# Nanobody substitutions at the surface of an acyl carrier protein

The site on this Streptomyces acyl carrier protein posed a mixed chemical problem. Leucines, valines and alanines lay close to glutamates, so a binder had to cover nonpolar surface without leaving the neighbouring charges short of partners. The binder was a nanobody, with each chain numbered sequentially rather than by an antibody scheme. All structures and binding effects described here were computed, not measured.

Target sequence: MAVFDPSALLALPHDVSVLRALDVGVRAQILESRLCRTLGRALGVPPAHRIPADRPLRVLGVDSLLALHLKQQLERALRVRTVAHDQLREATLAQLAALLAEEVARPQEAAAAGVAGR

Starting nanobody: QVQLQESGGGLVQPGGSLRLSCAASGFVSSIVSMRWYRQAPGEEREFVAFISSIFGRTNYADSVKGRFTISRDNGKNTLYLQMNSLKPEDTAVYFCVATDDRVRRSWGQGTQVTVSS

In the starting model, the binder's CDR2 loop lay against a nonpolar patch around target Leu99, while Ser33 and Arg35 of CDR1 met target Glu102. Each variant was made from, and compared with, the best design up to that point, called the working design.

## The CDR loops and the target's C-terminal stretch

Together, S29Y, F50Y, I54L and D101S left the nanobody a stronger predicted binder. Binder Tyr50 reached target Gly114 and Val115, whereas Phe50 had only grazed Glu102. Leu54 retained target Ala91 and Leu99 but, in this model, lacked Ile54's contacts with Gln95 and Leu96 and its backbone hydrogen bond with Val83. Binder positions 29 and 101 kept their partners. No one substitution could be credited, and all four entered the working design.

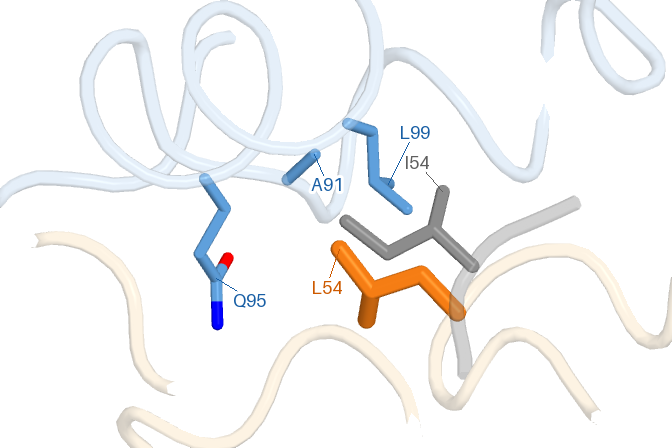
I54L near target Ala91, Gln95 and Leu99, with the old binder laid onto the new pose; the old side chain is gray, the new one orange and target residues blue. These views use one predicted model apiece and draw its polar contacts as dashes; only those that persist from model to model count as bonds in the text.

According to the prediction, R105Y made the binder better at holding the target. In CDR3, Arg105 had formed a salt bridge with target Glu102; Tyr105 instead hydrogen-bonded to the backbone of Ala110 and lay against Ala110 and Gly114, small residues that let a ring approach closely. Binder Tyr50 gained a hydrogen bond to Glu102, perhaps offsetting the lost bridge. In the framework, Tyr37 met target Ala111, and Arg45 came near the like-charged target Arg118. R105Y was carried forward.

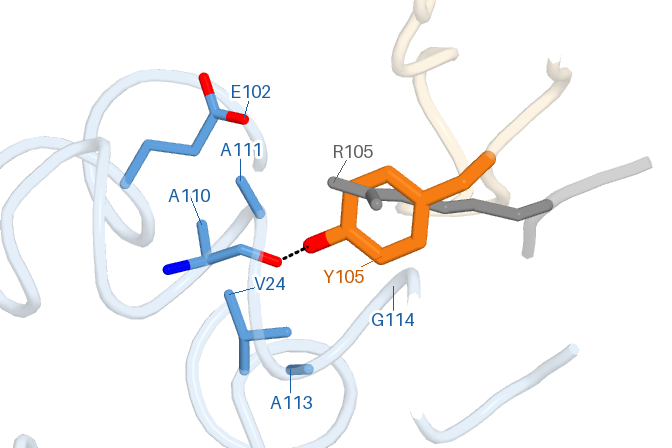
R105Y with target Glu102, Ala110, Ala111, Ala113 and Gly114.

## CDR2 and the patch around target Leu99

Predicted binding after I31L, S52A, R57K and Y105F was much reduced, and the complex could not be modelled reliably. Binder Ile31 and Ser52 had made only marginal contact. Arg57, however, had bridged to target Glu103 and hydrogen-bonded to the backbone of Leu78, an arrangement that lysine might not reproduce, and Phe105 lacked tyrosine's hydroxyl. The cause remained unresolved, and none of the four was kept.

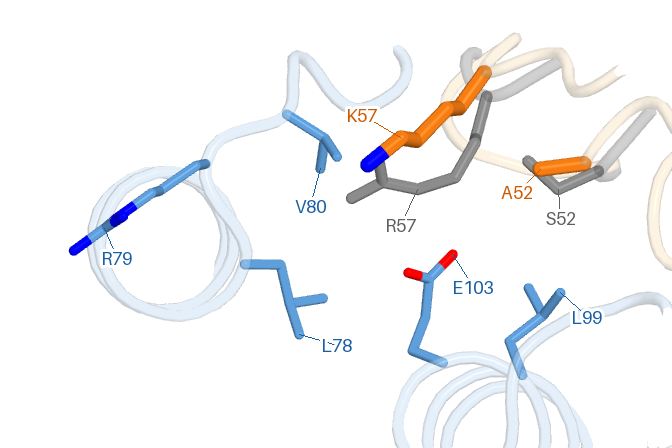
R57K and S52A laid onto the earlier pose, with target Leu78, Val80, Leu99 and Glu103.

Predicted affinity for the F55G variant went down sharply, and no dependable pose emerged. Binder Phe55 had nestled among target Leu78, Val80, Thr82, Leu96, Leu99, Leu100 and Glu103. Glycine offered no side chain to fill this largely hydrophobic pocket and may also have loosened the loop. Phe55 stayed.

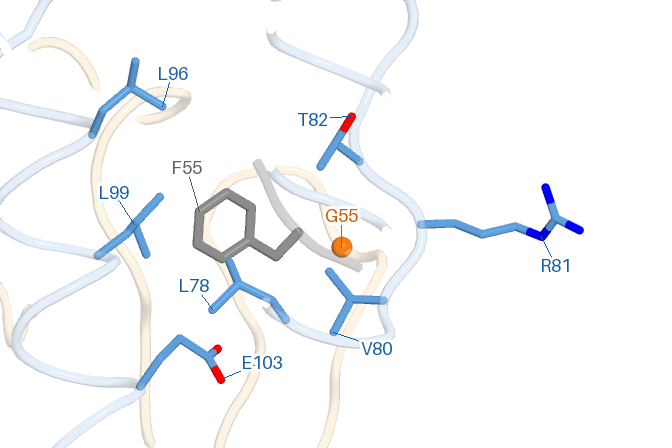
F55G laid onto the earlier pose, with target Leu78, Val80, Thr82, Leu96 and Leu99.

With S52G, the target was expected to be held more weakly. Binder Ser52 had just brushed target Leu99, and Gly52 similarly brushed Leu99 and Glu103. Elsewhere, the hydrogen bond from binder Tyr50 moved from Glu102 to Glu103, and binder Thr99 met Glu102. These contacts did not clearly explain the loss, though glycine may have made CDR2 more flexible. Serine was retained.

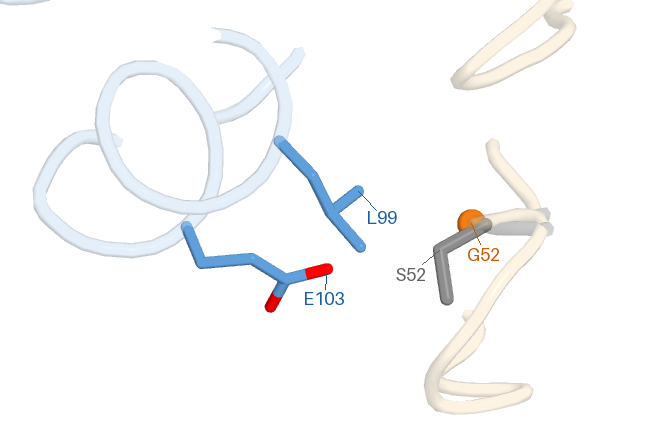
S52G beside target Leu99 and Glu103.

L54N appeared to leave predicted affinity far lower, with the binder's placement uncertain. In the working design, binder Leu54 lay against target Val83, Ala91, Leu96 and Leu99, and its backbone was again hydrogen-bonded to that of Val83. Asparagine is of similar size, but its amide would probably be costly to bury among these nonpolar groups. It was not adopted.

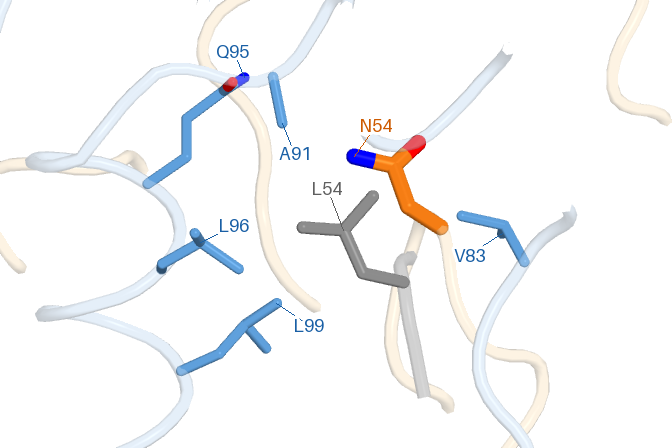
L54N laid onto the earlier pose, with target Val83, Ala91, Leu96 and Leu99.

The combination of R35A, F55L, R57S and D100F left the nanobody a much weaker predicted binder, without a credible docked structure. It removed the arginines that paired with target Glu102 and Glu103, shrank the side chain in the hydrophobic pocket, and put a bulky ring where binder Asp100 had scarcely reached target Ala98. Any of these could have contributed, and the set was discarded.

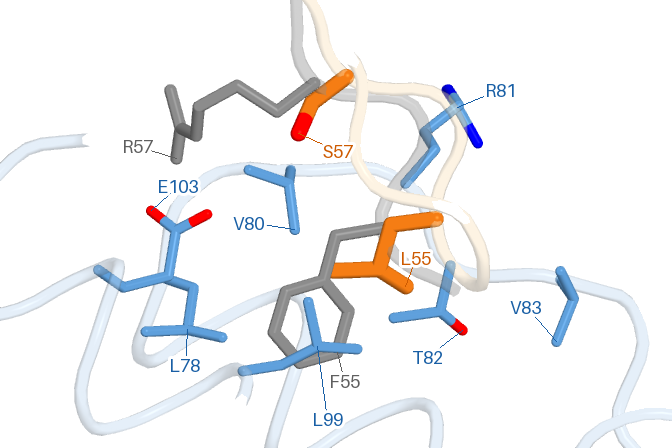
F55L and R57S laid onto the earlier pose, with target Leu78, Val80, Thr82, Leu99 and Glu103.

## CDR2 near the target's glutamates and Pro107

According to the prediction, Y50S made the binder far worse at holding the target, and no reliable pose was found. Binder Tyr50 had hydrogen-bonded to target Glu102 while resting against Pro107. Serine kept a hydroxyl, but probably too near the backbone to reach the glutamate, and it had no ring to cover the proline. Tyr50 remained.

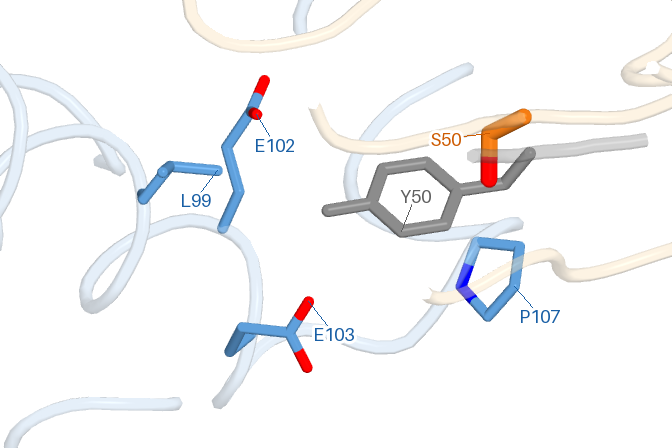
Y50S with target Leu99, Glu102, Glu103 and Pro107.

Modelled binding after R57F was greatly reduced, and the arrangement of the complex was unresolved. Binder Arg57 had touched target Val80 as well as bonding to Glu103 and the Leu78 backbone. A phenyl ring might cover the valine, but it could neither balance the charge nor donate a hydrogen bond, which suggested that arginine's polar end mattered. The substitution was dropped.

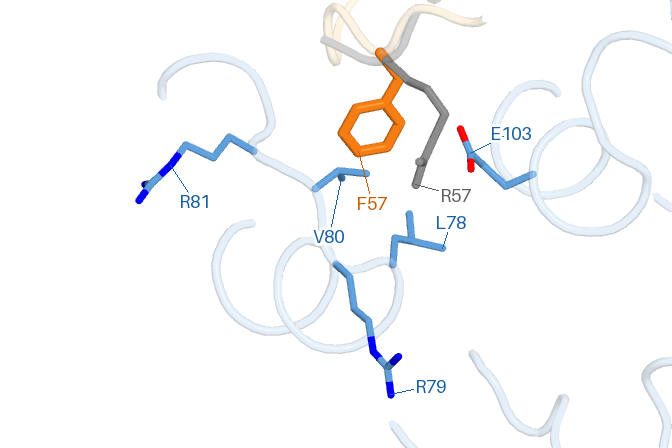
R57F laid onto the earlier pose, with target Leu78, Val80 and Glu103.

Predicted affinity for the Y50F variant went down. This reversal of an earlier substitution preserved the contact with target Pro107 but removed the hydrogen bond to Glu102. Because only the hydroxyl differed, the comparison supported a role for that bond, while the milder loss than with serine pointed to a contribution from the ring. The working design kept tyrosine.

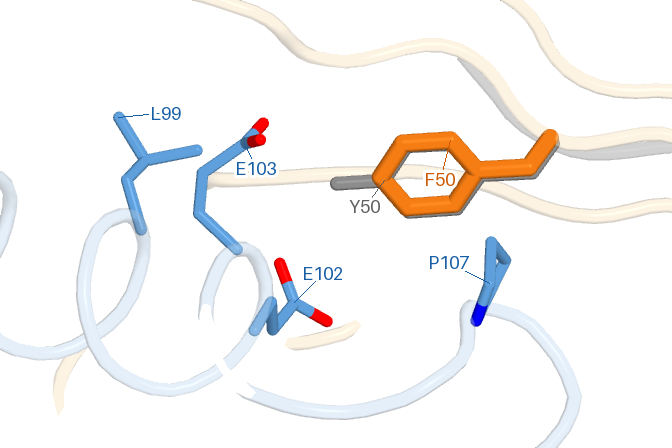
Y50F with target Leu99, Glu102, Glu103 and Pro107.

With Y50L, the target was expected to be held much more weakly, and the binder could not be placed with confidence. Leucine, like phenylalanine, could not hydrogen-bond to target Glu102, yet it fared worse. A flat aromatic face seemed to suit Pro107 better than a branched aliphatic chain, and leucine was set aside.

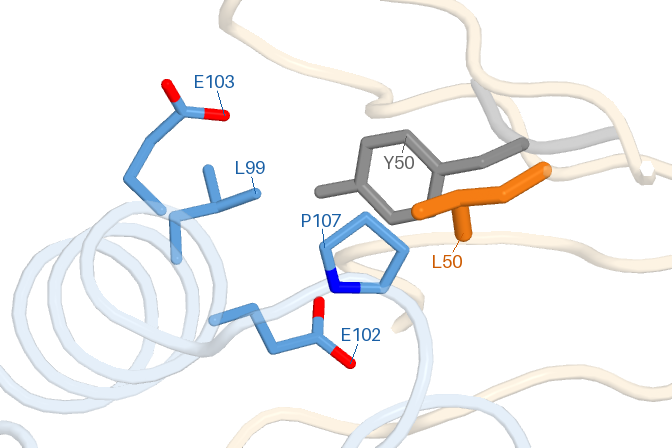
Y50L with target Leu99, Glu102, Glu103 and Pro107.

N59V seemed to leave predicted affinity about where it was. Binder Asn59 had rested on target Pro107, whereas Val59 only skimmed Pro107 and Gln108. Binder Ser52 and Thr99 gained contact with target Leu99 and Glu102, respectively, while Leu54 lost side-chain contact with Val83 and Arg57 lost its bond to the Leu78 backbone. Tyr50 switched from Glu102 to Glu103, as it had with S52G, so that switch was not necessarily harmful. Asn59 was left in place.

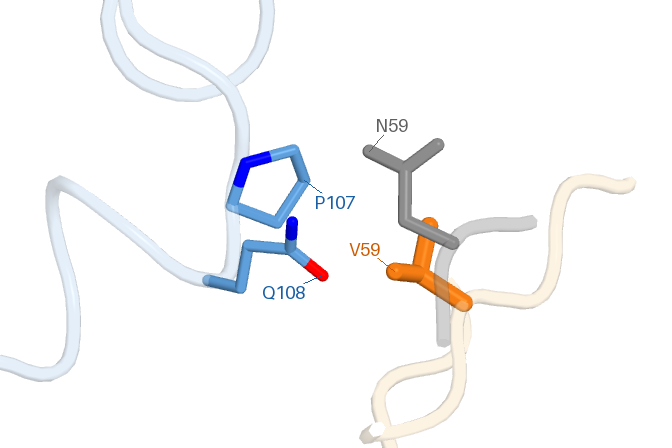
N59V beside target Pro107 and Gln108.

## CDR1 and the neighbouring loops

Y29D, S33G, V103S and Y105R together left the nanobody a far weaker predicted binder, with no trustworthy pose. Binder Ser33 had hydrogen-bonded to target Glu102, Val103 had covered target Val24, Gly25 and Ala98, and Tyr105 had engaged Ala110 and Gly114. The variant replaced all of these and added a negative charge at position 29, whose backbone had bonded to target Gln95. The effects could not be separated, and nothing was carried forward.

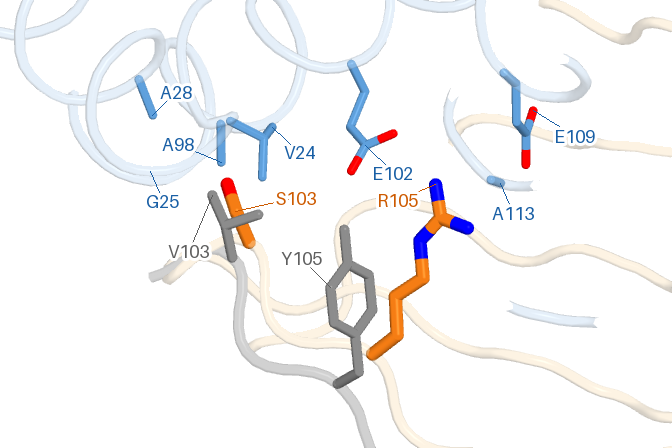
V103S and Y105R with target Val24, Gly25, Ala98, Glu102 and Ala113.

According to the prediction, S33A made the binder much worse at holding the target. The hydrogen bond from binder Ser33 to target Glu102 disappeared, and alanine found no stable contact. Binder Tyr105 took up a bond to Glu102, but Tyr50 shifted to Glu103, Val32 lost target Ala98, and Arg57 lost its bond to the Leu78 backbone. The small hydroxyl appeared to help organize the interface around the glutamate, and Ser33 was kept.

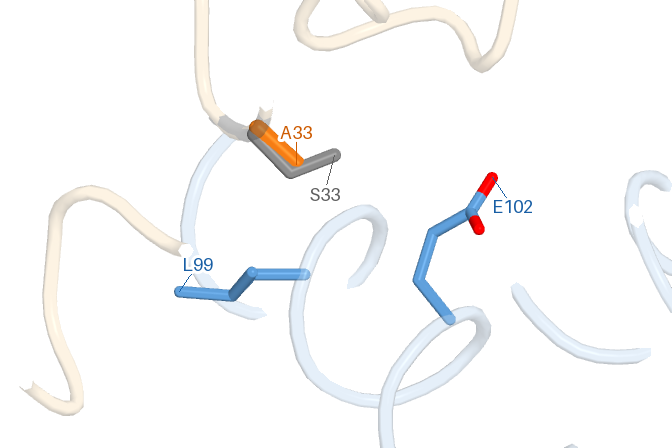
S33A beside target Leu99 and Glu102.

Computed binding after Y29L, V32F, L54F and G56D fell steeply, and the model gave no reliable complex. Binder Val32 had fitted against target Gln95, Ala98 and Leu99, and Leu54 also adjoined Leu99, so the new rings may have crowded that helix. Leu29 removed an aromatic side chain, and Asp56 replaced a glycine at the fringe of target Arg81. No single cause was isolated, and the working design was unchanged.

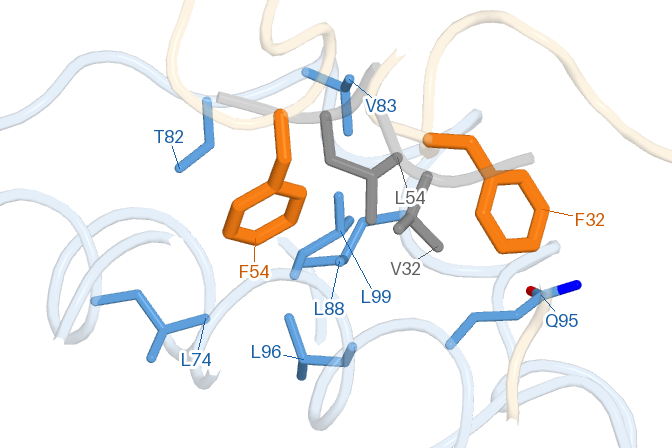
L54F and V32F with target Thr82, Val83, Gln95, Leu96 and Leu99.

Predicted affinity for the Y50I variant went down markedly, with no convincing pose. Isoleucine supplied neither the hydroxyl that had reached target Glu102 nor the ring that had covered Pro107. As with leucine, hydrophobicity alone seemed insufficient at this binder position, and the substitution was not kept.

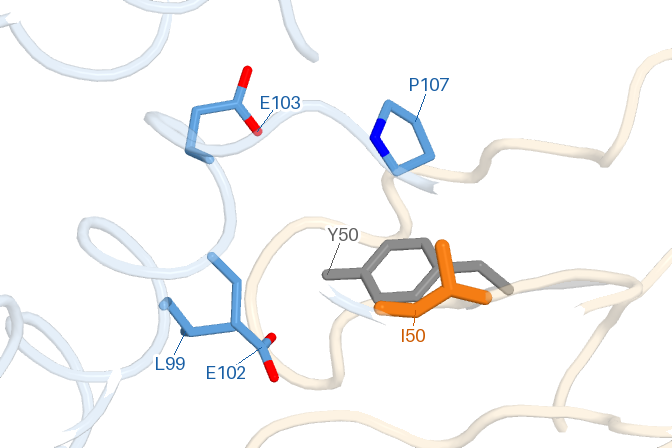
Y50I with target Leu99, Glu102, Glu103 and Pro107.

With F55W, the target was expected to be held more weakly. Binder Trp55 preserved most of phenylalanine's contacts but exchanged target Leu78 for Arg81. Binder Arg57 also lost its bond to the Leu78 backbone, although N59V had tolerated that loss. Given the larger drop with glycine, the pocket appeared to need filling but to fit phenylalanine better than the bulkier indole. Phe55 was retained.

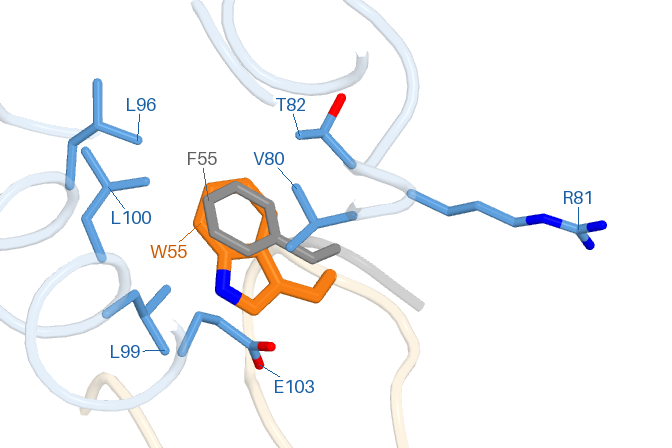
F55W with target Val80, Arg81, Thr82, Leu96, Leu99 and Leu100.

S30N appeared to leave predicted affinity higher. Both serine and asparagine at this CDR1 position made only glancing contact with target Gln95, so the contacts did not explain the gain. Asn30 joined the working design.

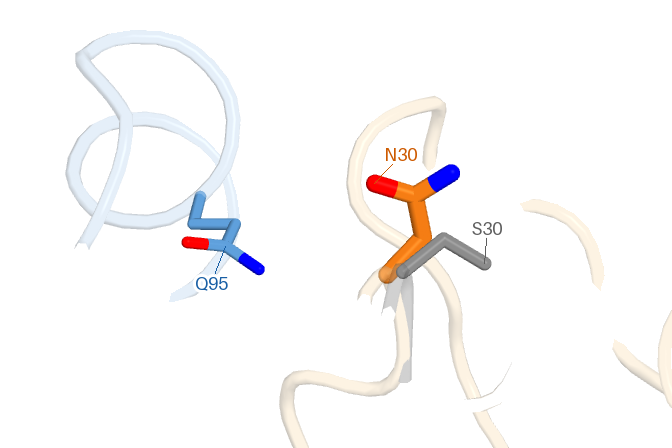
S30N beside target Gln95.

L54N, now combined with Asn30, left the nanobody a much weaker predicted binder, again without a dependable pose. Binder Leu54 had still been lying against target Val83, Ala91 and Leu99. The repeated result supported the inference that an amide was poorly suited to this nonpolar surface, and leucine stayed.

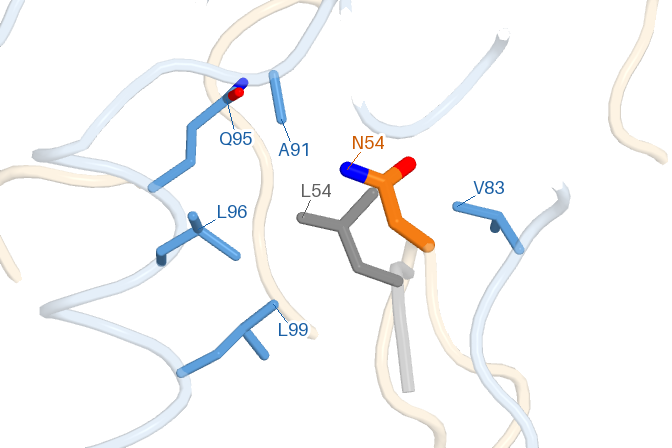
L54N laid onto the earlier pose, with target Val83, Ala91, Gln95, Leu96 and Leu99.

## The assembled interface

The best design overall carried S29Y, S30N, F50Y, I54L, D101S and R105Y. It was predicted to bind far better than the starting nanobody, although confidence in its modelled interface was only moderate.

Final nanobody: QVQLQESGGGLVQPGGSLRLSCAASGFVYNIVSMRWYRQAPGEEREFVAYISSLFGRTNYADSVKGRFTISRDNGKNTLYLQMNSLKPEDTAVYFCVATDSRVRYSWGQGTQVTVSS

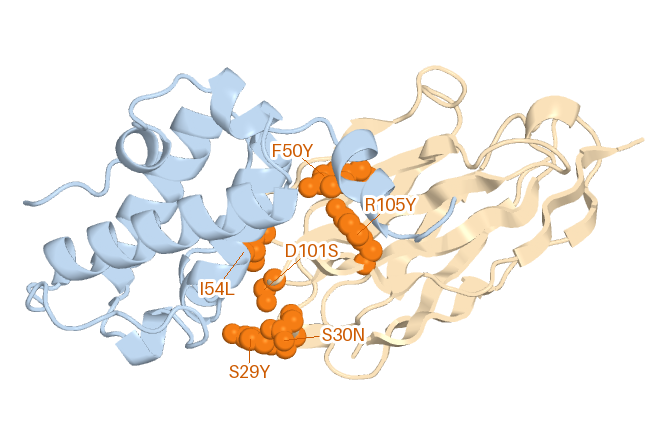
The final complex, with the target in pale blue, the binder in pale orange and side chains that differ from the start as orange spheres.

## What this target wants from a binder

The predictions favored a closely fitted hydrophobic centre around target Leu99. Phenylalanine at binder position 55 suited the pocket better than glycine or tryptophan, and a nonpolar residue such as leucine at position 54 covered the adjacent surface by target Val83 and Ala91.

Beside that centre, they favored polar partners for the target's glutamates. Binder Ser33 and Tyr50 hydrogen-bonded to Glu102, with tyrosine also supplying a ring for target Pro107, and binder Arg57 paired with Glu103. Binder Arg35 bridged to Glu102 as well, but was never tested alone. At position 105, tyrosine against target Ala110 and Gly114 was preferred to arginine, despite the salt bridge given up. Asn30 was favored for reasons the contacts did not reveal, and position 59 tolerated valine.

The changes to avoid, on these predictions, were removing the hydroxyl at binder position 33 or 50, losing the ring at 50, placing an amide at 54, emptying or overfilling the pocket at 55, exchanging Arg57 for a nonpolar ring, and introducing glycine at 52.